A tyrosine on an exposed strand lies at the heart of this site, with two loops of the starting nanobody gathered around it. The target is a SAM-dependent MTase TRM10-type domain-containing protein from Thermoprotei. Nothing here is measured: structures and binding effects are both computed.

Target sequence: MNKKRGIKIIVENLEESISKWLYIEYKNLARLVGKENVLFTNIKGEYEYRCMKKITDNVFKESISSLTFKESRLIVLDPDACEPLKTTDFTGDTIVLIGGIMGDFPPKHRTRLEISSKIKNENFKEVIFRNLGSGQFPIDMAGLVALMVFNGTELEKIDIIYGLEIEVGKNNSIYLPYAYPLIEGKPAISEEEIEYLKKRIIEDEINLIINQG

Starting nanobody: QVQLVESGGGPVEAGGSLRLSCAASGRTDIALPMAWFRQAPGKEREFLSVLGGSGGPISIADSVKGRFTMSRDPAKITVYLQMNGLKPEDTAVYYCAAVTRPFFYRRDDPSEYDDWGQGTQVTVSS

Structure prediction before any mutation:
């Protein structure tokens, strides 16, 4: 096999603004799957648009609702879908759609409600919905899992941890109740995200002390 | 969001051993941070031990270090507290607790734990 197409992923941004945390996950997604293989849509703010252009040239202000890919199958990643993603779902020109929402805990099922209303079946060759098994995947981890399935690894063969803990200090931790695939035995969360979360905790503790007074 | 049920308490003679179990249900799809606390009559709840989520440390209070150990079954839905060398001062209601919300938590602070079991009585006679 001389050359393979890379996976094609569209992330439809669903947050009113792009937080630093979300931006770090978008950046890590582009790194993991290749910045040329990801499109960010619905990037409405001018500031957010300029920031996203630093990640990739594939940044669109328009929503997926305004885009047409008549020759492509669209796979919508939806935790509420009945069927898990399978290697055989990648036939012909295939695009994976991920909703760009920071994960709610407990889940609020916002992806189904906000994505389904935007999908116009006539804009695609075919639209199907798939889950990624149990657990809530962050956006970059959902993209990584989709890439692994695209490359031939069945979902049930992927090593995934559920409920990640990051030690911060003697009696202090960060608990992330999300799913993370393992790469070489390590969760695929970026070092930048870990450092961001550690800094956020320090800032929150200082603010709490000041506000208590 | 999770239900926690403690078992394994009861009367025991000083110097004896007990193994407490805490079964979780509801959110069995993730590895939750889970802790043991106890409350003696007329006293505040005391932290004993916590087993964090995946990749997290096990912490144990100095007051019981060397006598109590905590573990989790491979299915990650049950945690245990092995108590050896029991003393009358260990008489208390023993509670299991879990953290179910994201982000920062202080492992030994009972206010950080969202869900609690109903407790199991341990009574150590001299």

Numbering is sequential along each chain, not an antibody scheme, so residues above 126 always belong to the target. Binder CDR1 packs against that tyrosine, target Y175, while CDR2 makes backbone hydrogen bonds with target G163 and E165, and CDR3 with N171, S173 and Y175. Each candidate is built on the baseline, the best design so far.

## Candidate 1: G53K and G56H

In CDR2, G53 hydrogen-bonds through its backbone to target E165, which G56 only grazes. For binding to the target, G53K with G56H is predicted to be strongly detrimental. No reliable pose emerges. Two large side chains may crowd the strand or distort this glycine-rich turn, but their effects cannot be separated.

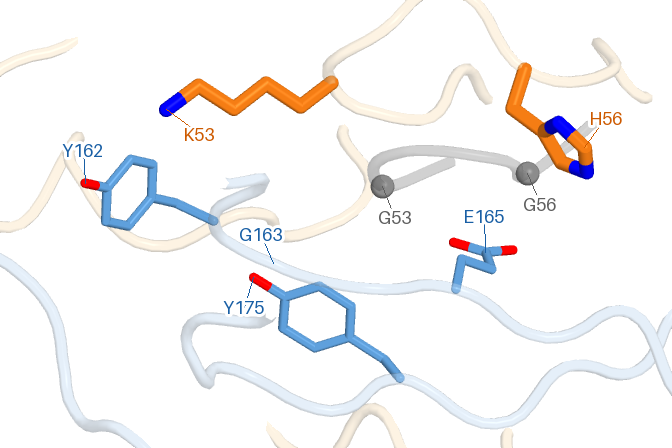
G53K and G56H laid onto the earlier pose near target Y162, G163, E165 and Y175, with old side chains gray, new ones orange and target residues blue. Each close-up shows one of several predicted models, with close polar atoms joined by dashes; only those that persist from model to model count as bonds in the text.

## Candidate 2: R107H

R107 in CDR3 rests against target N171 and hydrogen-bonds with K170, N171, N172 and S173. What R107H produces in the model is tighter binding, and it joins the baseline. Histidine keeps the bonds to N171 and S173, loses the other two, and packs against N171 and N172. A compact polar ring may fit this turn better than a long, flexible arginine.

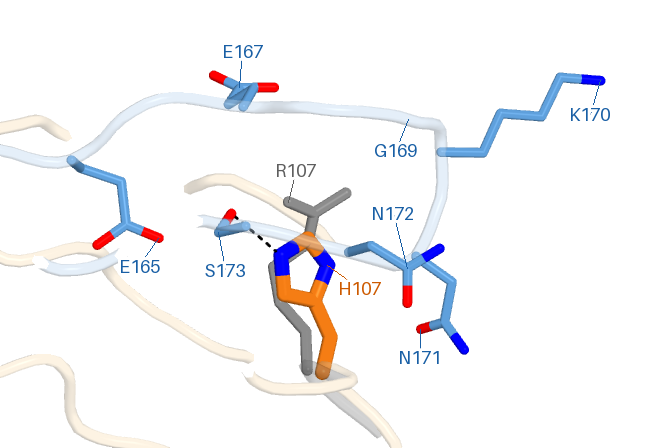
R107H beside target K170, N171, N172 and S173.

## Candidate 3: I58Q

I58 in CDR2 leans on target E165. Here's what I58Q does to this binder: it raises predicted affinity, so it is carried forward. Glutamine makes no lasting target contact, but binder S54 regains its backbone bond with E165. Removing a hydrophobic group from beside the carboxylate may help the loop settle.

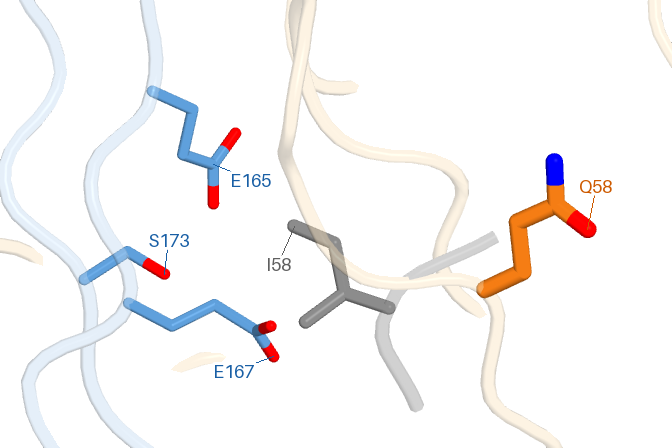
I58Q near target E165, E167 and S173.

## Candidate 4: R106H

R106 in CDR3 only brushes target N171 and N172. R106H is computed to be highly detrimental to binding. The complex cannot be placed with confidence, and arginine's faint contacts do not explain so large a loss.

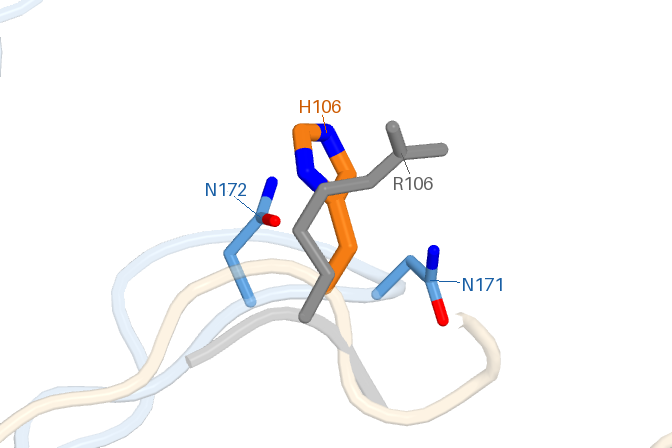
R106H laid onto the earlier pose beside target N171 and N172.

## Candidate 5: G52A

G52 in CDR2 scarcely reaches target E165. G52A produces much weaker predicted binding. Alanine packs against E165 and binder F103 gains contact with I174, but binder S54 loses its backbone bonds with G163 and E165, and P57 leaves E165. The added methyl appears to shift CDR2 off the target strand.

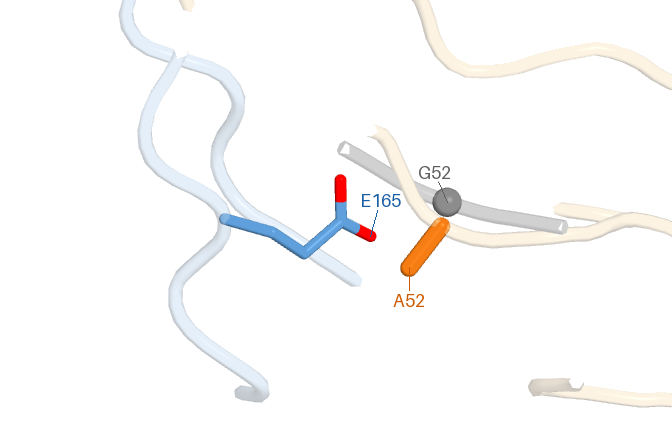
G52A next to target E165.

## Candidate 6: S54W

S54 in CDR2 touches target I161 and pairs with the backbone of G163 and E165. S54W keeps predicted affinity about unchanged and is not adopted. Tryptophan preserves the pairing and spreads across I161, L164, L182 and P187, while binder I30 picks up target G163 and binder F103 picks up target W21. Losing serine's additional hydrogen bond to G163 may offset the extra packing.

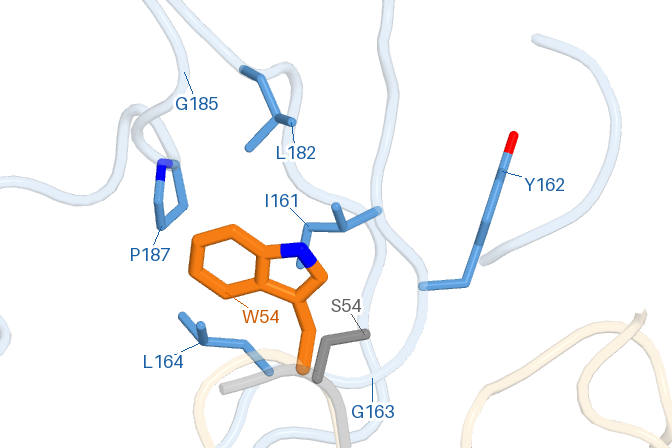
S54W among target I161, L164, L182 and P187.

## Candidate 7: Y105W

Binder Y105 in CDR3 hydrogen-bonds to target E165, pairs with the S173 backbone, and packs against both residues and Y175. For modelled binding, Y105W is severely detrimental. No dependable pose results. The larger indole lacks tyrosine's hydroxyl and probably fits this partly polar spot poorly.

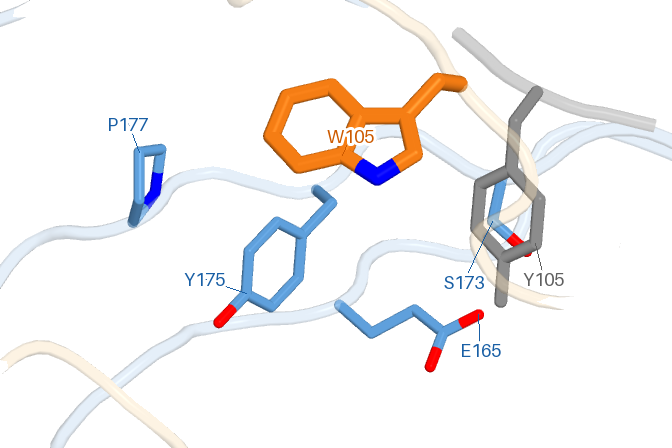
Y105W with target E165, S173, Y175 and P177.

## Candidate 8: S54W and F103G

Binder S54 lies by target I161, G163 and E165. F103 in CDR3 pairs with the Y175 backbone and rests its ring on target L197, R200 and I201. What S54W and F103G produce together is tighter predicted binding, and both enter the baseline.

W54 again covers the hydrophobic patch, and G103 keeps the backbone bond. Since S54W alone is neutral, F103G makes the difference, at least alongside tryptophan. Removing the ring may let CDR3 lie along the strand with less strain.

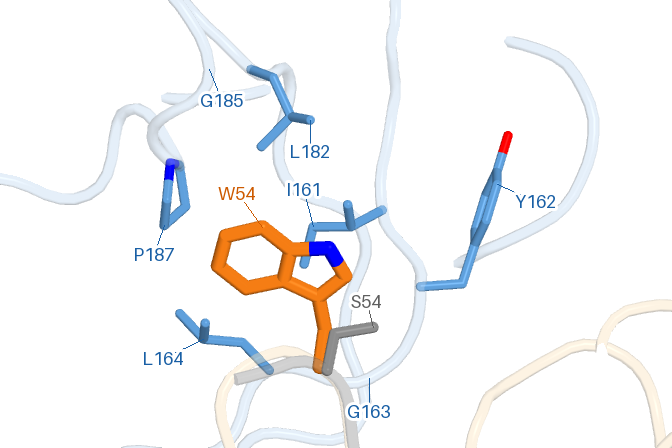
S54W with target I161, G163, L164, L182 and P187.

## Candidate 9: P57A

P57 in CDR2 sits against target E165 and E167. P57A leaves expected affinity roughly where it is, and proline stays. Alanine still contacts E167 and adds a backbone hydrogen bond to it, which may compensate for the lost packing against E165.

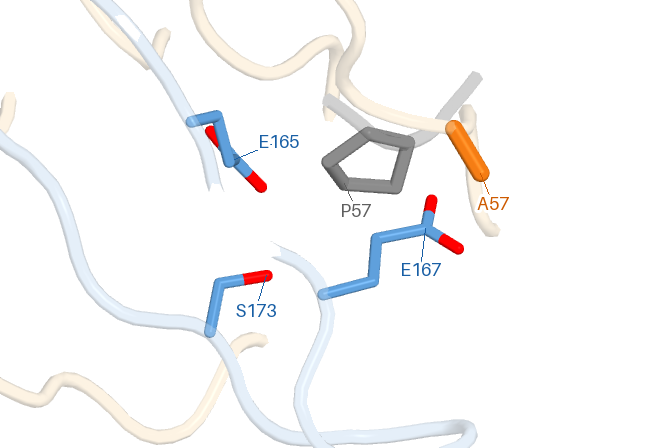
P57A near target E165, E167 and S173.

## Candidate 10: P102D and G103D

In CDR3, P102 lies against target P177 and G103 pairs with the Y175 backbone. P102D with G103D is predicted to be very detrimental to binding. No trustworthy pose is found. Adjacent carboxylates probably suit this largely hydrophobic stretch badly, and either substitution could also reshape the loop.

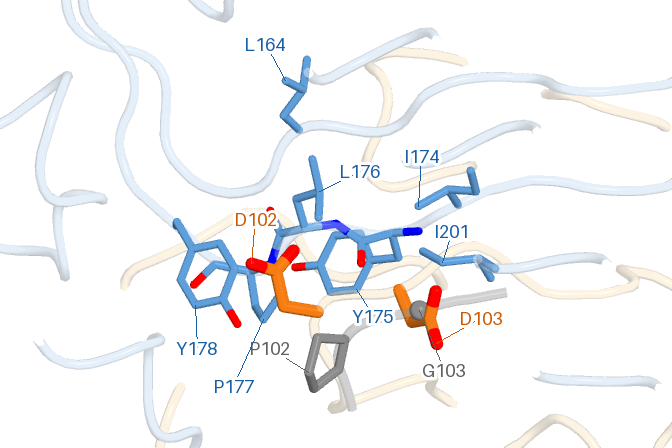
P102D and G103D laid onto the earlier pose near target I174, Y175, L176 and P177.

## Candidate 11: G52L and Y105H

Binder G52 skims target E165, while binder Y105 spans E165, S173 and Y175. G52L with Y105H produces weaker computed binding. Leucine packs against E165. Histidine hydrogen-bonds to E165 and S173 but lacks tyrosine's packing. At target N171, binder H107 gains a hydrogen bond and D108 loses one.

Either substitution could be responsible. The loss is smaller than with G52A alone, so bulk at position 52 is not the whole explanation.

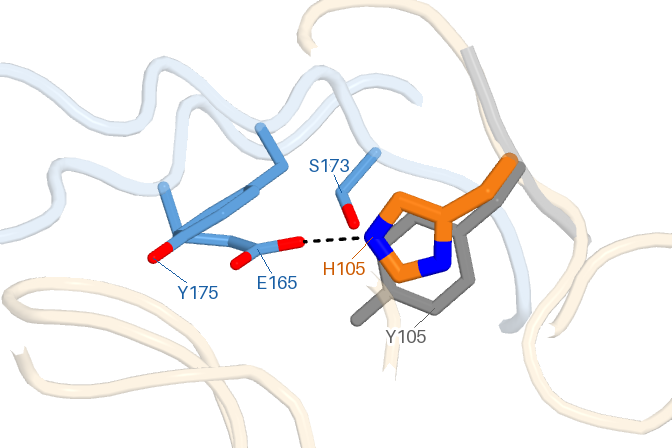
Y105H beside target E165, S173 and Y175.

## Candidate 12: P33L and G52Y

P33 in CDR1 rests on target Y175, and binder G52 lies at the edge of E165. Here's what P33L and G52Y do together: they sharply lower predicted affinity. The bound arrangement is uncertain. Crowding where the loops meet the target is plausible, though neither substitution is isolated.

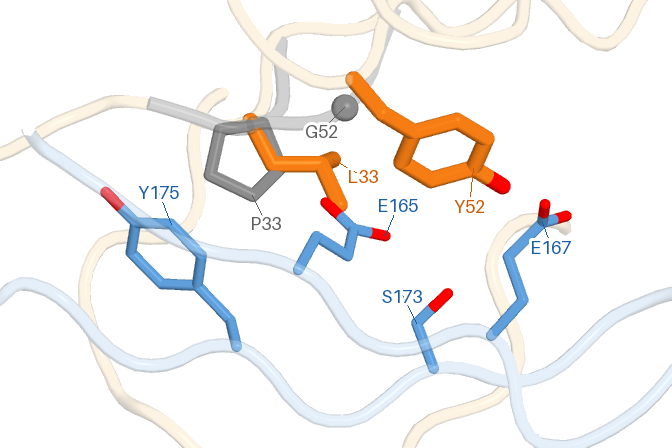
G52Y and P33L laid onto the earlier pose near target E165, E167, S173 and Y175.

## Candidate 13: G55A

G55 in CDR2 makes only glancing contact with target E165 and E167. For predicted binding, G55A is essentially neutral, and the baseline stands. Alanine has no persistent target contact, which suggests that its methyl stays clear of the interface.

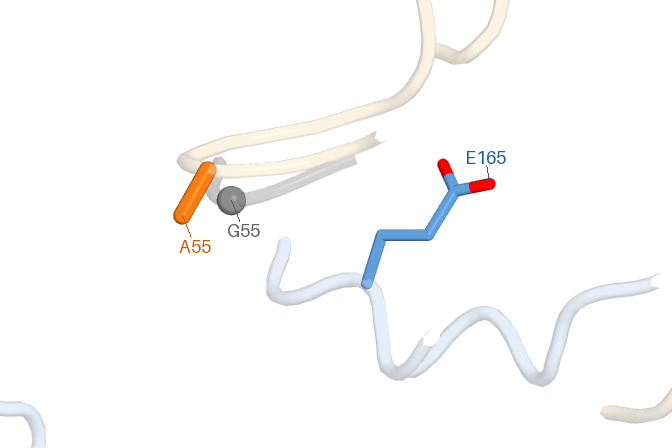
G55A near target E165.

## Candidate 14: W54S and Y105I

Binder W54 covers target I161, L164, L182 and P187, and binder Y105 bridges E165, S173 and Y175. What W54S and Y105I produce is weaker modelled binding. Both positions keep their backbone bonds, but serine vacates the patch, and isoleucine packs only against Y175, with no bond to E165. New polar contacts, including a salt bridge from binder R106 to target E205, apparently fail to cover the combined losses.

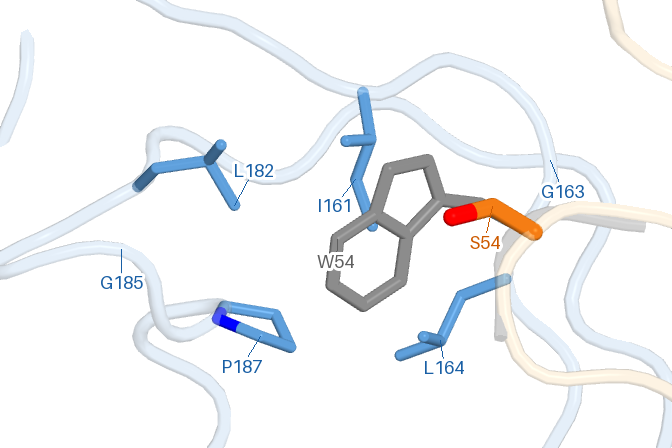
W54S with target I161, L164, L182 and P187.

## Candidate 15: L32M

L32 in CDR1 packs against target Y175. L32M keeps computed affinity about the same, so leucine remains. Methionine hardly reaches the ring, suggesting that this particular contact contributes little.

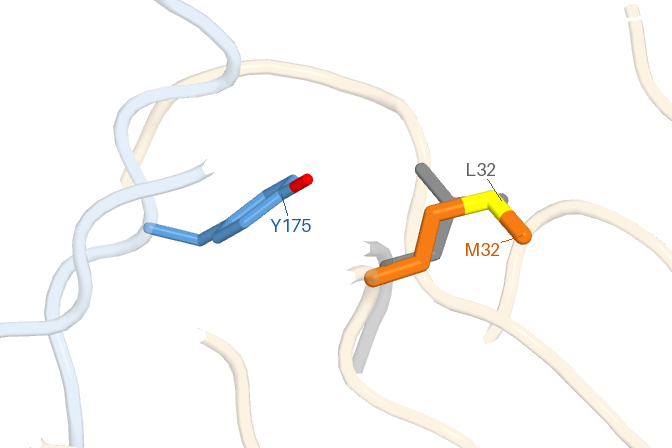
L32M beside target Y175.

## Candidate 16: G56Q

G56 in CDR2 lightly touches target E165 and E167. For binding to the target, G56Q is predicted to be detrimental. Glutamine engages them no better. Binder P33 gains contact with E165, but W54 loses its packing against L164 and its backbone bonds with G163 and E165. The turn may need a conformation that glycine adopts more easily.

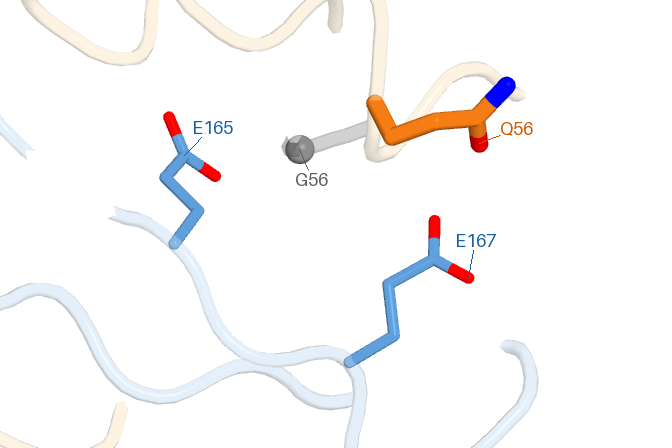
G56Q near target E165 and E167.

## The resulting design

The best design is candidate 8, carrying S54W, I58Q, F103G and R107H. Its interface is confidently modelled, and its predicted binding is far better than the starting nanobody's.

Final sequence: QVQLVESGGGPVEAGGSLRLSCAASGRTDIALPMAWFRQAPGKEREFLSVLGGWGGPQSIADSVKGRFTMSRDPAKITVYLQMNGLKPEDTAVYYCAAVTRPGFYRHDDPSEYDDWGQGTQVTVSS

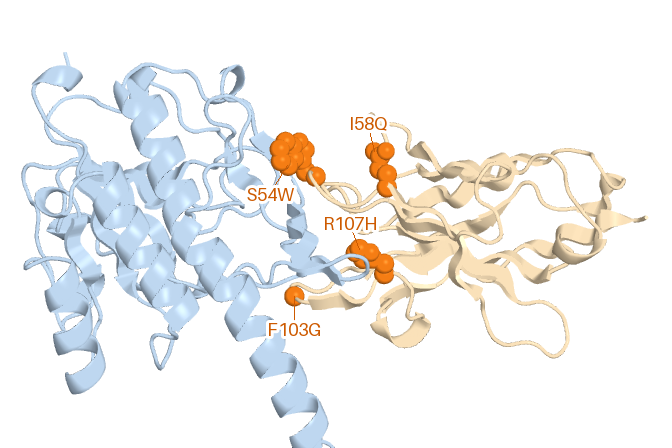
The final complex, with the target pale blue, the binder pale orange and side chains that differ from the start as orange spheres.

The predictions favor a binder that pairs its backbone with the target's strands and adjoining loops: binder A31 with target Y162, W54 with G163 and E165, G103 with Y175, Y105 with S173, and H107 with N171.

Among binder side chains, they favor tyrosine at 105, which offers both packing and a hydrogen bond to E165, along with a compact polar histidine at 107 and glutamine over isoleucine at 58. Tryptophan at 54 covers a hydrophobic patch, but a gain appears only in combination with glycine at 103. Positions 32, 55 and 57 tolerate the modest substitutions tried.

The predictions disfavor replacing the glycines at 52 and 56, exchanging R106 for histidine, and placing paired acids at 102 and 103. Faint contact with the target does not make a position free to change, especially where a new side chain could disturb the backbone pairing nearby.